The target is a thioredoxin family protein from Demequina: MAPRVSLLVRAGCHLCADARALVEQECATADVDWREVDVDAHERLAERFGDEVPVVIVDQQVVGFWRIDPARLRAALQAGPGSVHA

The starting design is an antibody Fv: VH: EVQLVESGGGLVQPGGSLRLSCAASGFTISSYVMHWVRQAPGKGLEWVASIKSSLGVTSYADSVKGRFTISADTSKNTAYLQMNSLRAEDTAVYYCARNGRRKYDSSGYRGPPPLEYWGQGTLVTVSS VL: DIQMTQSPSSLSASVGDRVTITCRASQSIYSDLAWYQQKPGKAPKLLIYSASSLQSGVPSRFSGSRSGTDFTLTISSLQPEDFATYYCQQYDYEHLTFGQGTKVEIK

This is the structural model for those sequences.
Amino acid sequence: MAPRVSLLVRAGCHLCADARALVEQECATADVDWREVDVDAHERLAERFGDEVPVVIVDQQVVGFWRIDPARLRAALQAGPGSVHA
Amino acid sequence: EVQLVESGGGLVQPGGSLRLSCAASGFTISSYVMHWVRQAPGKGLEWVASIKSSLGVTSYADSVKGRFTISADTSKNTAYLQMNSLRAEDTAVYYCARNGRRKYDSSGYRGPPPLEYWGQGTLVTVSS
Amino acid sequence: DIQMTQSPSSLSASVGDRVTITCRASQSIYSDLAWYQQKPGKAPKLLIYSASSLQSGVPSRFSGSRSGTDFTLTISSLQPEDFATYYCQQYDYEHLTFGQGTKVEIK
Repeated sequence: MAPRVSLLVRAGCHLCADARALVEQECATADVDWREVDVDAHERLAERFGDEVPVVIVDQQVVGFWRIDPARLRAALQAGPGSVHA
Repeated sequence: EVQLVESGGGLVQPGGSLRLSCAASGFTISSYVMHWVRQAPGKGLEWVASIKSSLGVTSYADSVKGRFTISADTSKNTAYLQMNSLRAEDTAVYYCARNGRRKYDSSGYRGPPPLEYWGQGTLVTVSS
Repeated sequence: DIQMTQSPSSLSASVGDRVTITCRASQSIYSDLAWYQQKPGKAPKLLIYSASSLQSGVPSRFSGSRSGTDFTLTISSLQPEDFATYYCQQYDYEHLTFGQGTKVEIK
């Protein structure tokens, strides 16, 4: 199963370390798996998201970019994908 | 060249509605964060709302949340501010603004970009 | 939200004077602070971004600095075209906030 949360990052991104720390903490508290994705390993991701890294995606919805609001992330994690088990 | 042109301001009664437009040229609005910033007569600047339309992300100042809606129509390259339940305190010049591109300095890739481009503003007056 | 406390509210100065305007953030915003100039009937104009970086086309008499949560705009030698209102603005968080402004007037 793919993780519910993706953190999109880029090398040399000063904001990305803060976002990583936030995602790690909030996902651990919510018992939710997450992954980190380097946008420069994927041409289409770099084109779409490169200027907005770090980008946090929860359940295929962008929750925030640049500086991530902890409350918005928490709300997205608590909403969950519902009862879907595929 | 980047241009932002606001329109749709005018006189409206309390409780009324108005929709502002910000027509953009010289760039594609979905590539940037678009903002509305207002200024009451003789007062300072107050941020109202922002949208990054390509990512589906909006945010609102607490003073307007639930009453105002920011949106964008990429086919018209235009951002909108729908203002409902208007109050006298909403009387202001409303500016449309766009963030700059993310910039580097000698220490590398920096934080978020500032509001680099501004329109001329459109006046909204809420009065009986 | 992050509050920006700007001082003074107004000041009177003569052409050639050195002018200093300060802004304090209620919490850390790193260097995510901009300074704008606004003349009557006009939109704000970006002067300084990232606390100390000069926007293209802005005269070098304008400079910005940071010490912790305290930020300063300096005009080294005031010119007639510099009589305006100046605003600081944080953009560290998506809820953007401005200082209340500083009006610079002719003495």

Numbering is sequential along each chain rather than by an antibody scheme, and antibody residues are marked VH or VL. All structures and binding effects here are computed, not measured.

VH V33, L55, V57, P112 and P113 cover a hydrophobic patch made of target L15, F49, V62, F65 and W66. Beside it, VH K52 forms a salt bridge with target E52, and VH R102 hydrogen bonds to the backbone of target D51 and V53. VL Y30, D32 and D92 gather around target R67, the aspartates through salt bridges.

The first mutant changes E to M at position 94 of VL, in CDR-L3. The glutamate pairs with target R72 but also lies near the like charge of target D69. With methionine, predicted binding improves greatly. The new side chain packs against both residues, while VL Y93 gains contact with target G64 and a hydrogen bond to the backbone of target F65. Relieving the repulsion probably outweighs losing the salt bridge. This becomes the parent sequence.

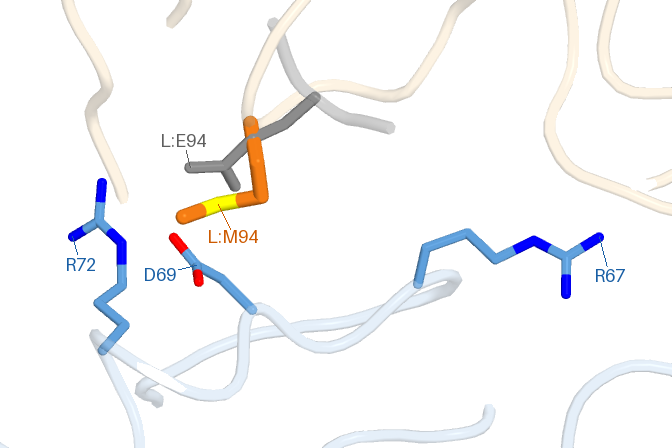
E to M at VL position 94 beside target R67, D69 and R72, with the old side chain gray, the new one orange and target residues blue. Dashes in these pictures mark polar contacts in a single prediction; some don't hold up in repeat predictions, and the text doesn't count them.

Next is D to V at position 92 of VL, where the aspartate now rests against target R67 without a salt bridge. Binding-wise, the valine variant is predicted to be improved. Valine only grazes R67, but VH P112 and VL Y93 close in on it, and Y93 also reaches target I68. VH Y109 loses target R10 and G12, and VH P112 leaves target L15. Removing an unpaired charge may let the neighbors settle better. The change joins the parent sequence.

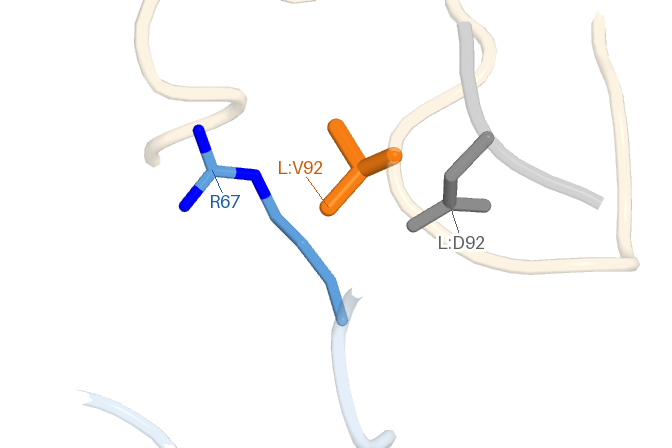
D to V at VL position 92, with target R67.

In CDR-H3, S to G at position 107 of VH removes a side chain that lies against target H14. The computed annotation is affinity-neutral. Glycine hardly reaches the histidine, so that contact seems to matter little. The parent sequence stands.

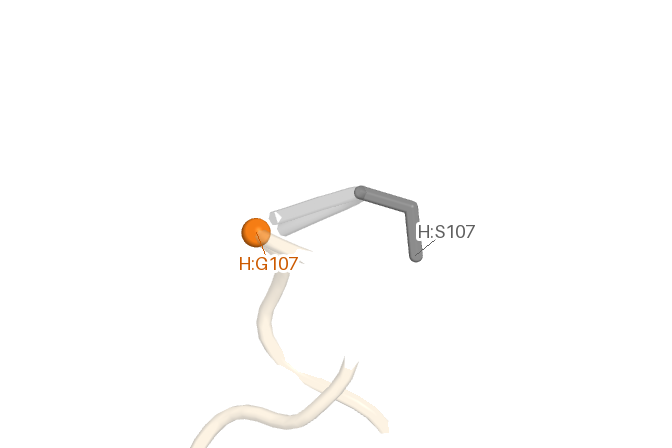
S to G at VH position 107, with the old binder overlaid on the new pose.

D to W at position 32 of VL replaces the CDR-L1 aspartate that packs against target R67 and forms a salt bridge with it. With tryptophan, modelled binding weakens sharply. The ring contacts target L15 instead, and VH P112 also loses R67. The lost charge pair and the added bulk could both be responsible, and this mutant cannot separate them. The aspartate stays.

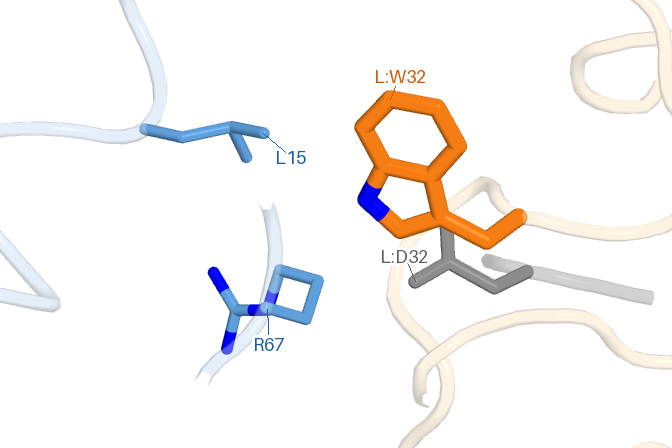
D to W at VL position 32, with target L15 and R67.

L to N at position 55 of VH alters the CDR-H2 residue nestled among target F49, E52, V62 and F65. For binding, the asparagine variant is predicted to be impaired. It and VH S54 both gain hydrogen bonds to E52, but the contact with F49 disappears. A polar amide is probably a poor match for this largely hydrophobic spot. Leucine is retained.

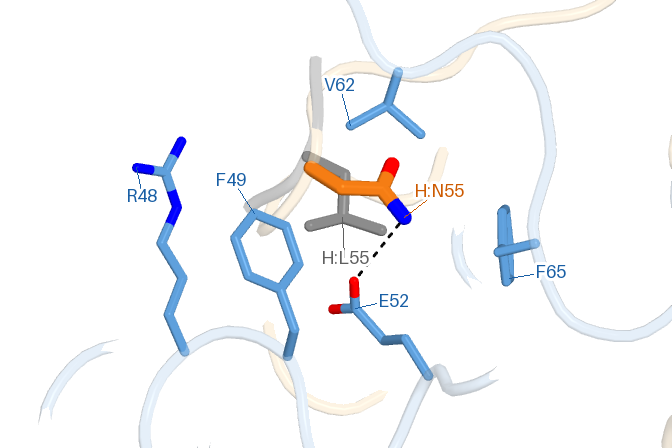
L to N at VH position 55, with target R48, F49, E52, V62 and F65.

Further along that loop, S to G at position 59 of VH removes a serine that just brushes target R72. The predicted annotation is affinity-neutral. Glycine makes no lasting contact, and VL Y93 slips off target P70, suggesting that both contacts are peripheral. The change is not kept.

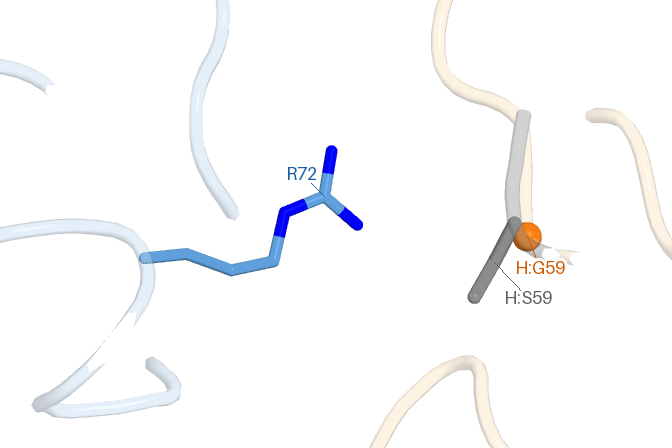
S to G at VH position 59, with target R72.

G to S at position 108 of VH adds a side chain where CDR-H3 only skims target G12. With serine, computed binding improves. The serine has no steady target contact of its own. Elsewhere, the VH S54 backbone hydrogen bonds to target R48, VH K103 meets target D51, and VH Y104 meets target R10. The effect is presumably indirect, perhaps because serine restricts the shapes this long loop can take. This mutant is the new parent sequence.

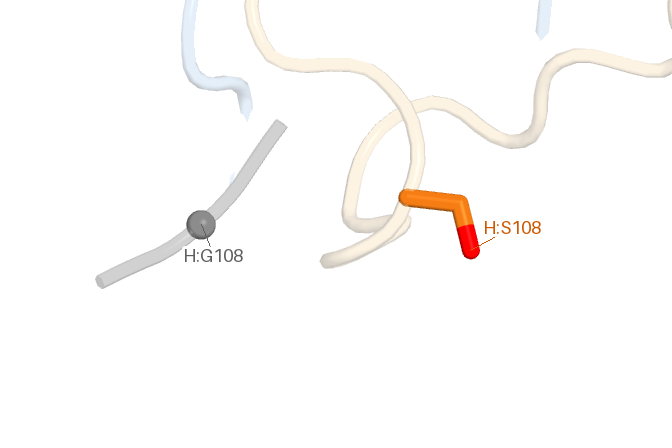
G to S at VH position 108, with the old binder overlaid on the new pose.

R to A at position 110 of VH shortens an arginine that lies against target H14 and hydrogen bonds to it. In modelled binding, the alanine variant is essentially unchanged. Alanine only brushes target H14, L15 and R67, and the VH S106 backbone loses its own bond to H14. These bonds may be too exposed to water to contribute much. The parent sequence keeps arginine.

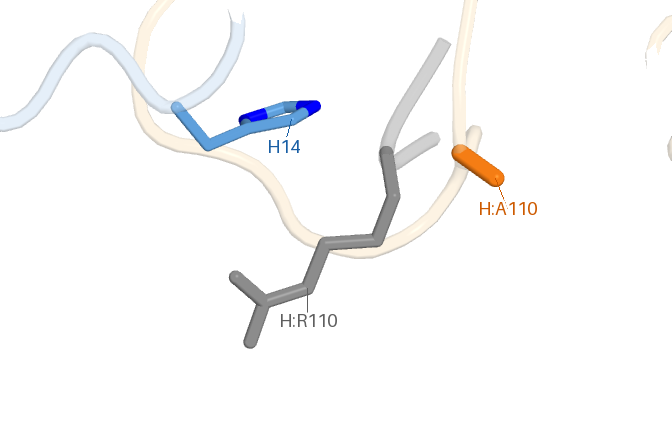
R to A at VH position 110, with target H14.

R to P at position 110 of VH replaces the same H14 partner with a rigid ring. The change is annotated as affinity-neutral in the prediction. Proline lightly touches target L15 and R67, and the VH T58 backbone loses a hydrogen bond to target R72. As with alanine, the arginine's hold on H14 looks dispensable. Proline is not adopted.

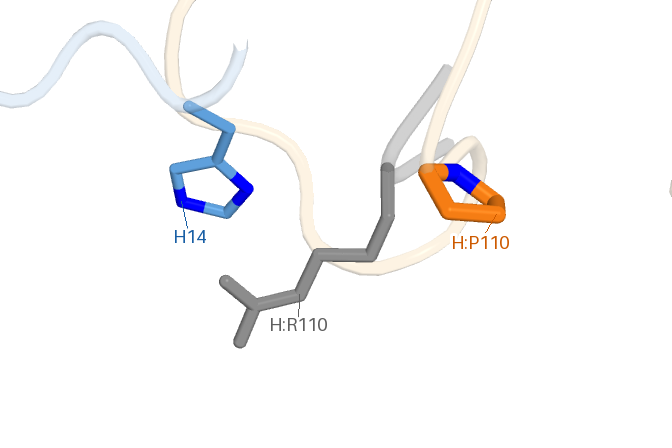
R to P at VH position 110, with target H14.

L to T at position 55 of VH returns to the leucine among target F49, E52, V62 and F65. With threonine, predicted binding holds steady. The smaller residue keeps F49 and V62 while giving up E52 and F65. Since asparagine loses F49 and fares worse, nonpolar contact with that ring may be what counts, and threonine's methyl group could supply it. The parent sequence is unaltered.

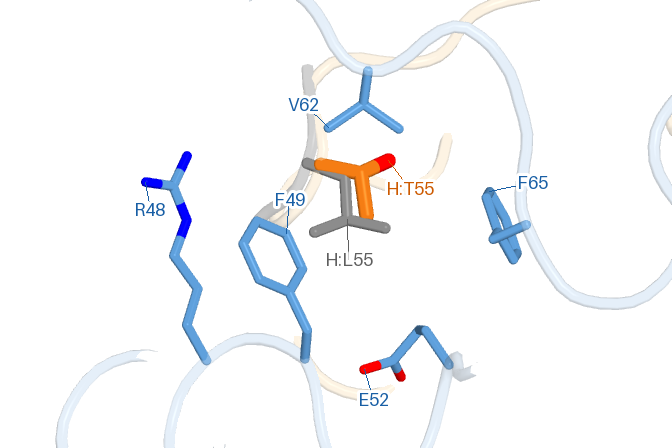
L to T at VH position 55, with target R48, F49, E52, V62 and F65.

R to I at position 102 of VH changes a CDR-H3 arginine that now lies against target L15 and W66. The isoleucine variant is expected to be impaired in binding. It retains only W66, and the contacts from VH S54 to target R48, VH K103 to target D51 and VH Y104 to target R10 all vanish. Branching close to the backbone may disturb the loop's fit. The change is dropped.

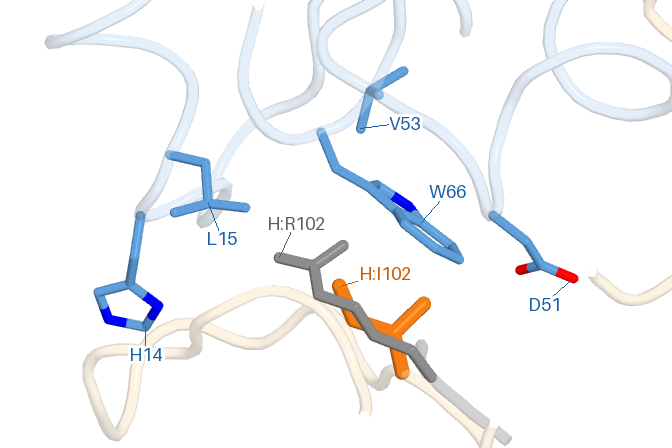
R to I at VH position 102, with target H14, L15, D51, V53 and W66.

Next door, R to Q at position 101 of VH removes a charge that has no steady target partner. Its computed annotation is affinity-neutral. Glutamine finds no partner either, which likely explains the indifference. The parent sequence carries on.

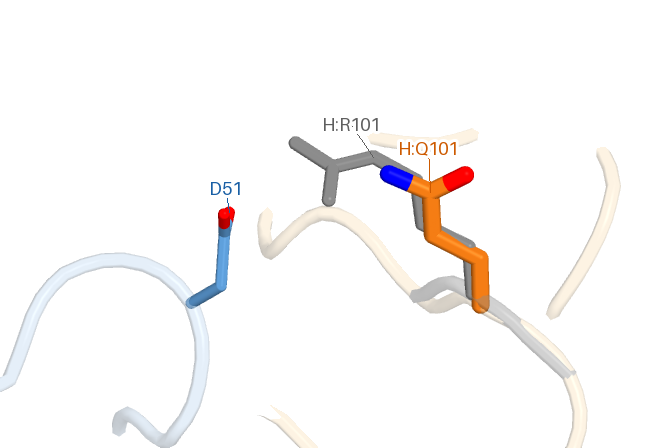
R to Q at VH position 101, with target D51.

R to G at position 102 of VH removes the side chain against target L15 and W66 altogether. With glycine, modelled binding stays about level. Glycine merely grazes target D51, and VH S54 and K103 again lose their contacts. However, VH Y104 trades packing on target G12 for hydrogen bonds to the backbone of target G12 and C13, and VH S106 moves against G12. Arginine is therefore not essential, and glycine may permit a compensating rearrangement that isoleucine does not. The change is not carried forward.

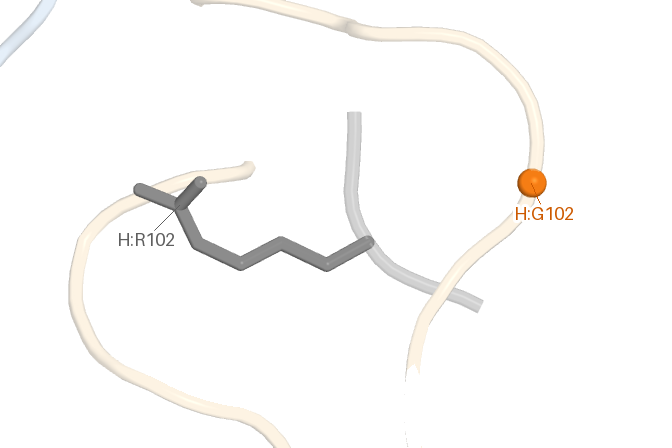
R to G at VH position 102, with the old binder overlaid on the new pose.

Y to F at position 104 of VH takes the hydroxyl from a residue that rests on target R10, G12 and C13 and hydrogen bonds through its backbone to target D51. Binding-wise, the phenylalanine variant is predicted to be unchanged. All those contacts persist, and VH R101 gains a salt bridge with D51. The ring and backbone seem sufficient. Tyrosine remains.

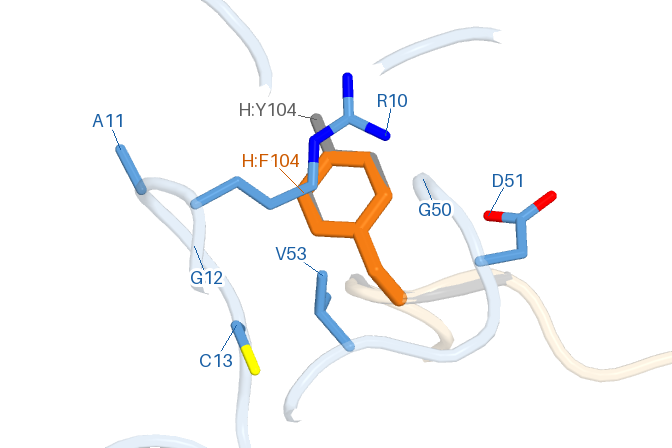
Y to F at VH position 104, with target R10, A11, G12, C13, G50, D51 and V53.

S to G at position 107 of VH is tried again, now in a parent sequence whose serine only brushes target H14. The predicted annotation is affinity-neutral. Glycine makes the same faint contact, so there appears to be little to lose. Serine stays.

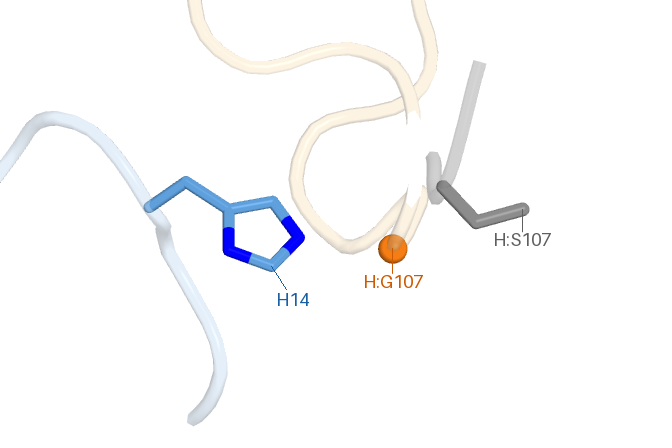
S to G at VH position 107, with target H14.

The best design overall combines E to M at VL position 94, D to V at VL position 92 and G to S at VH position 108: VH: EVQLVESGGGLVQPGGSLRLSCAASGFTISSYVMHWVRQAPGKGLEWVASIKSSLGVTSYADSVKGRFTISADTSKNTAYLQMNSLRAEDTAVYYCARNGRRKYDSSSYRGPPPLEYWGQGTLVTVSS VL: DIQMTQSPSSLSASVGDRVTITCRASQSIYSDLAWYQQKPGKAPKLLIYSASSLQSGVPSRFSGSRSGTDFTLTISSLQPEDFATYYCQQYVYMHLTFGQGTKVEIK

Its predicted binding is far better than that of the start, and its interface is modelled with confidence. In this pose VL M94 rests on target F65, while VL Y93 lies along target R67 through P70.

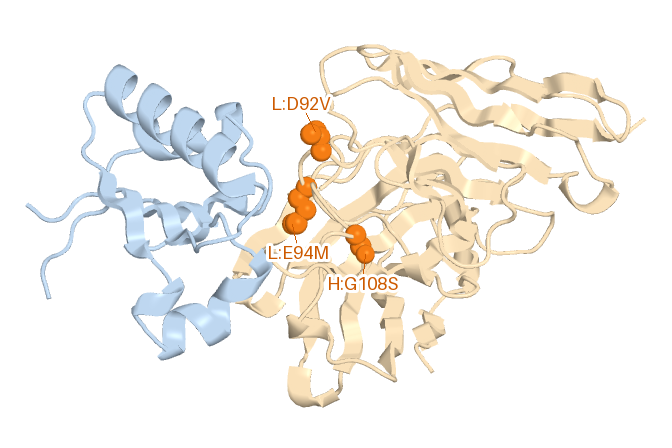
The final complex, with the target pale blue, the binder pale orange and the side chains that differ from the start as orange spheres.

For this target, the predictions favor nonpolar cover over F49, V62, F65 and W66, supplied by VH V33, L55, V57, P112 and P113, with VH K52 paired to target E52. VH position 55 accepts leucine or threonine but not asparagine. Around target R67, they favor keeping the aspartate at VL position 32 and avoiding tryptophan there. VL positions 92 and 94 do better with valine and methionine than with acids, especially 94, near target D69.

In CDR-H3, the predictions favor serine over glycine at VH position 108 and disfavor isoleucine at 102, while either tyrosine or phenylalanine serves at 104 against target R10, G12 and C13. VH positions 59, 101, 107 and 110 tolerate the changes tried. An extra hydrogen bond or salt bridge does not by itself ensure better predicted binding, so each change is best judged together with how its neighbors settle.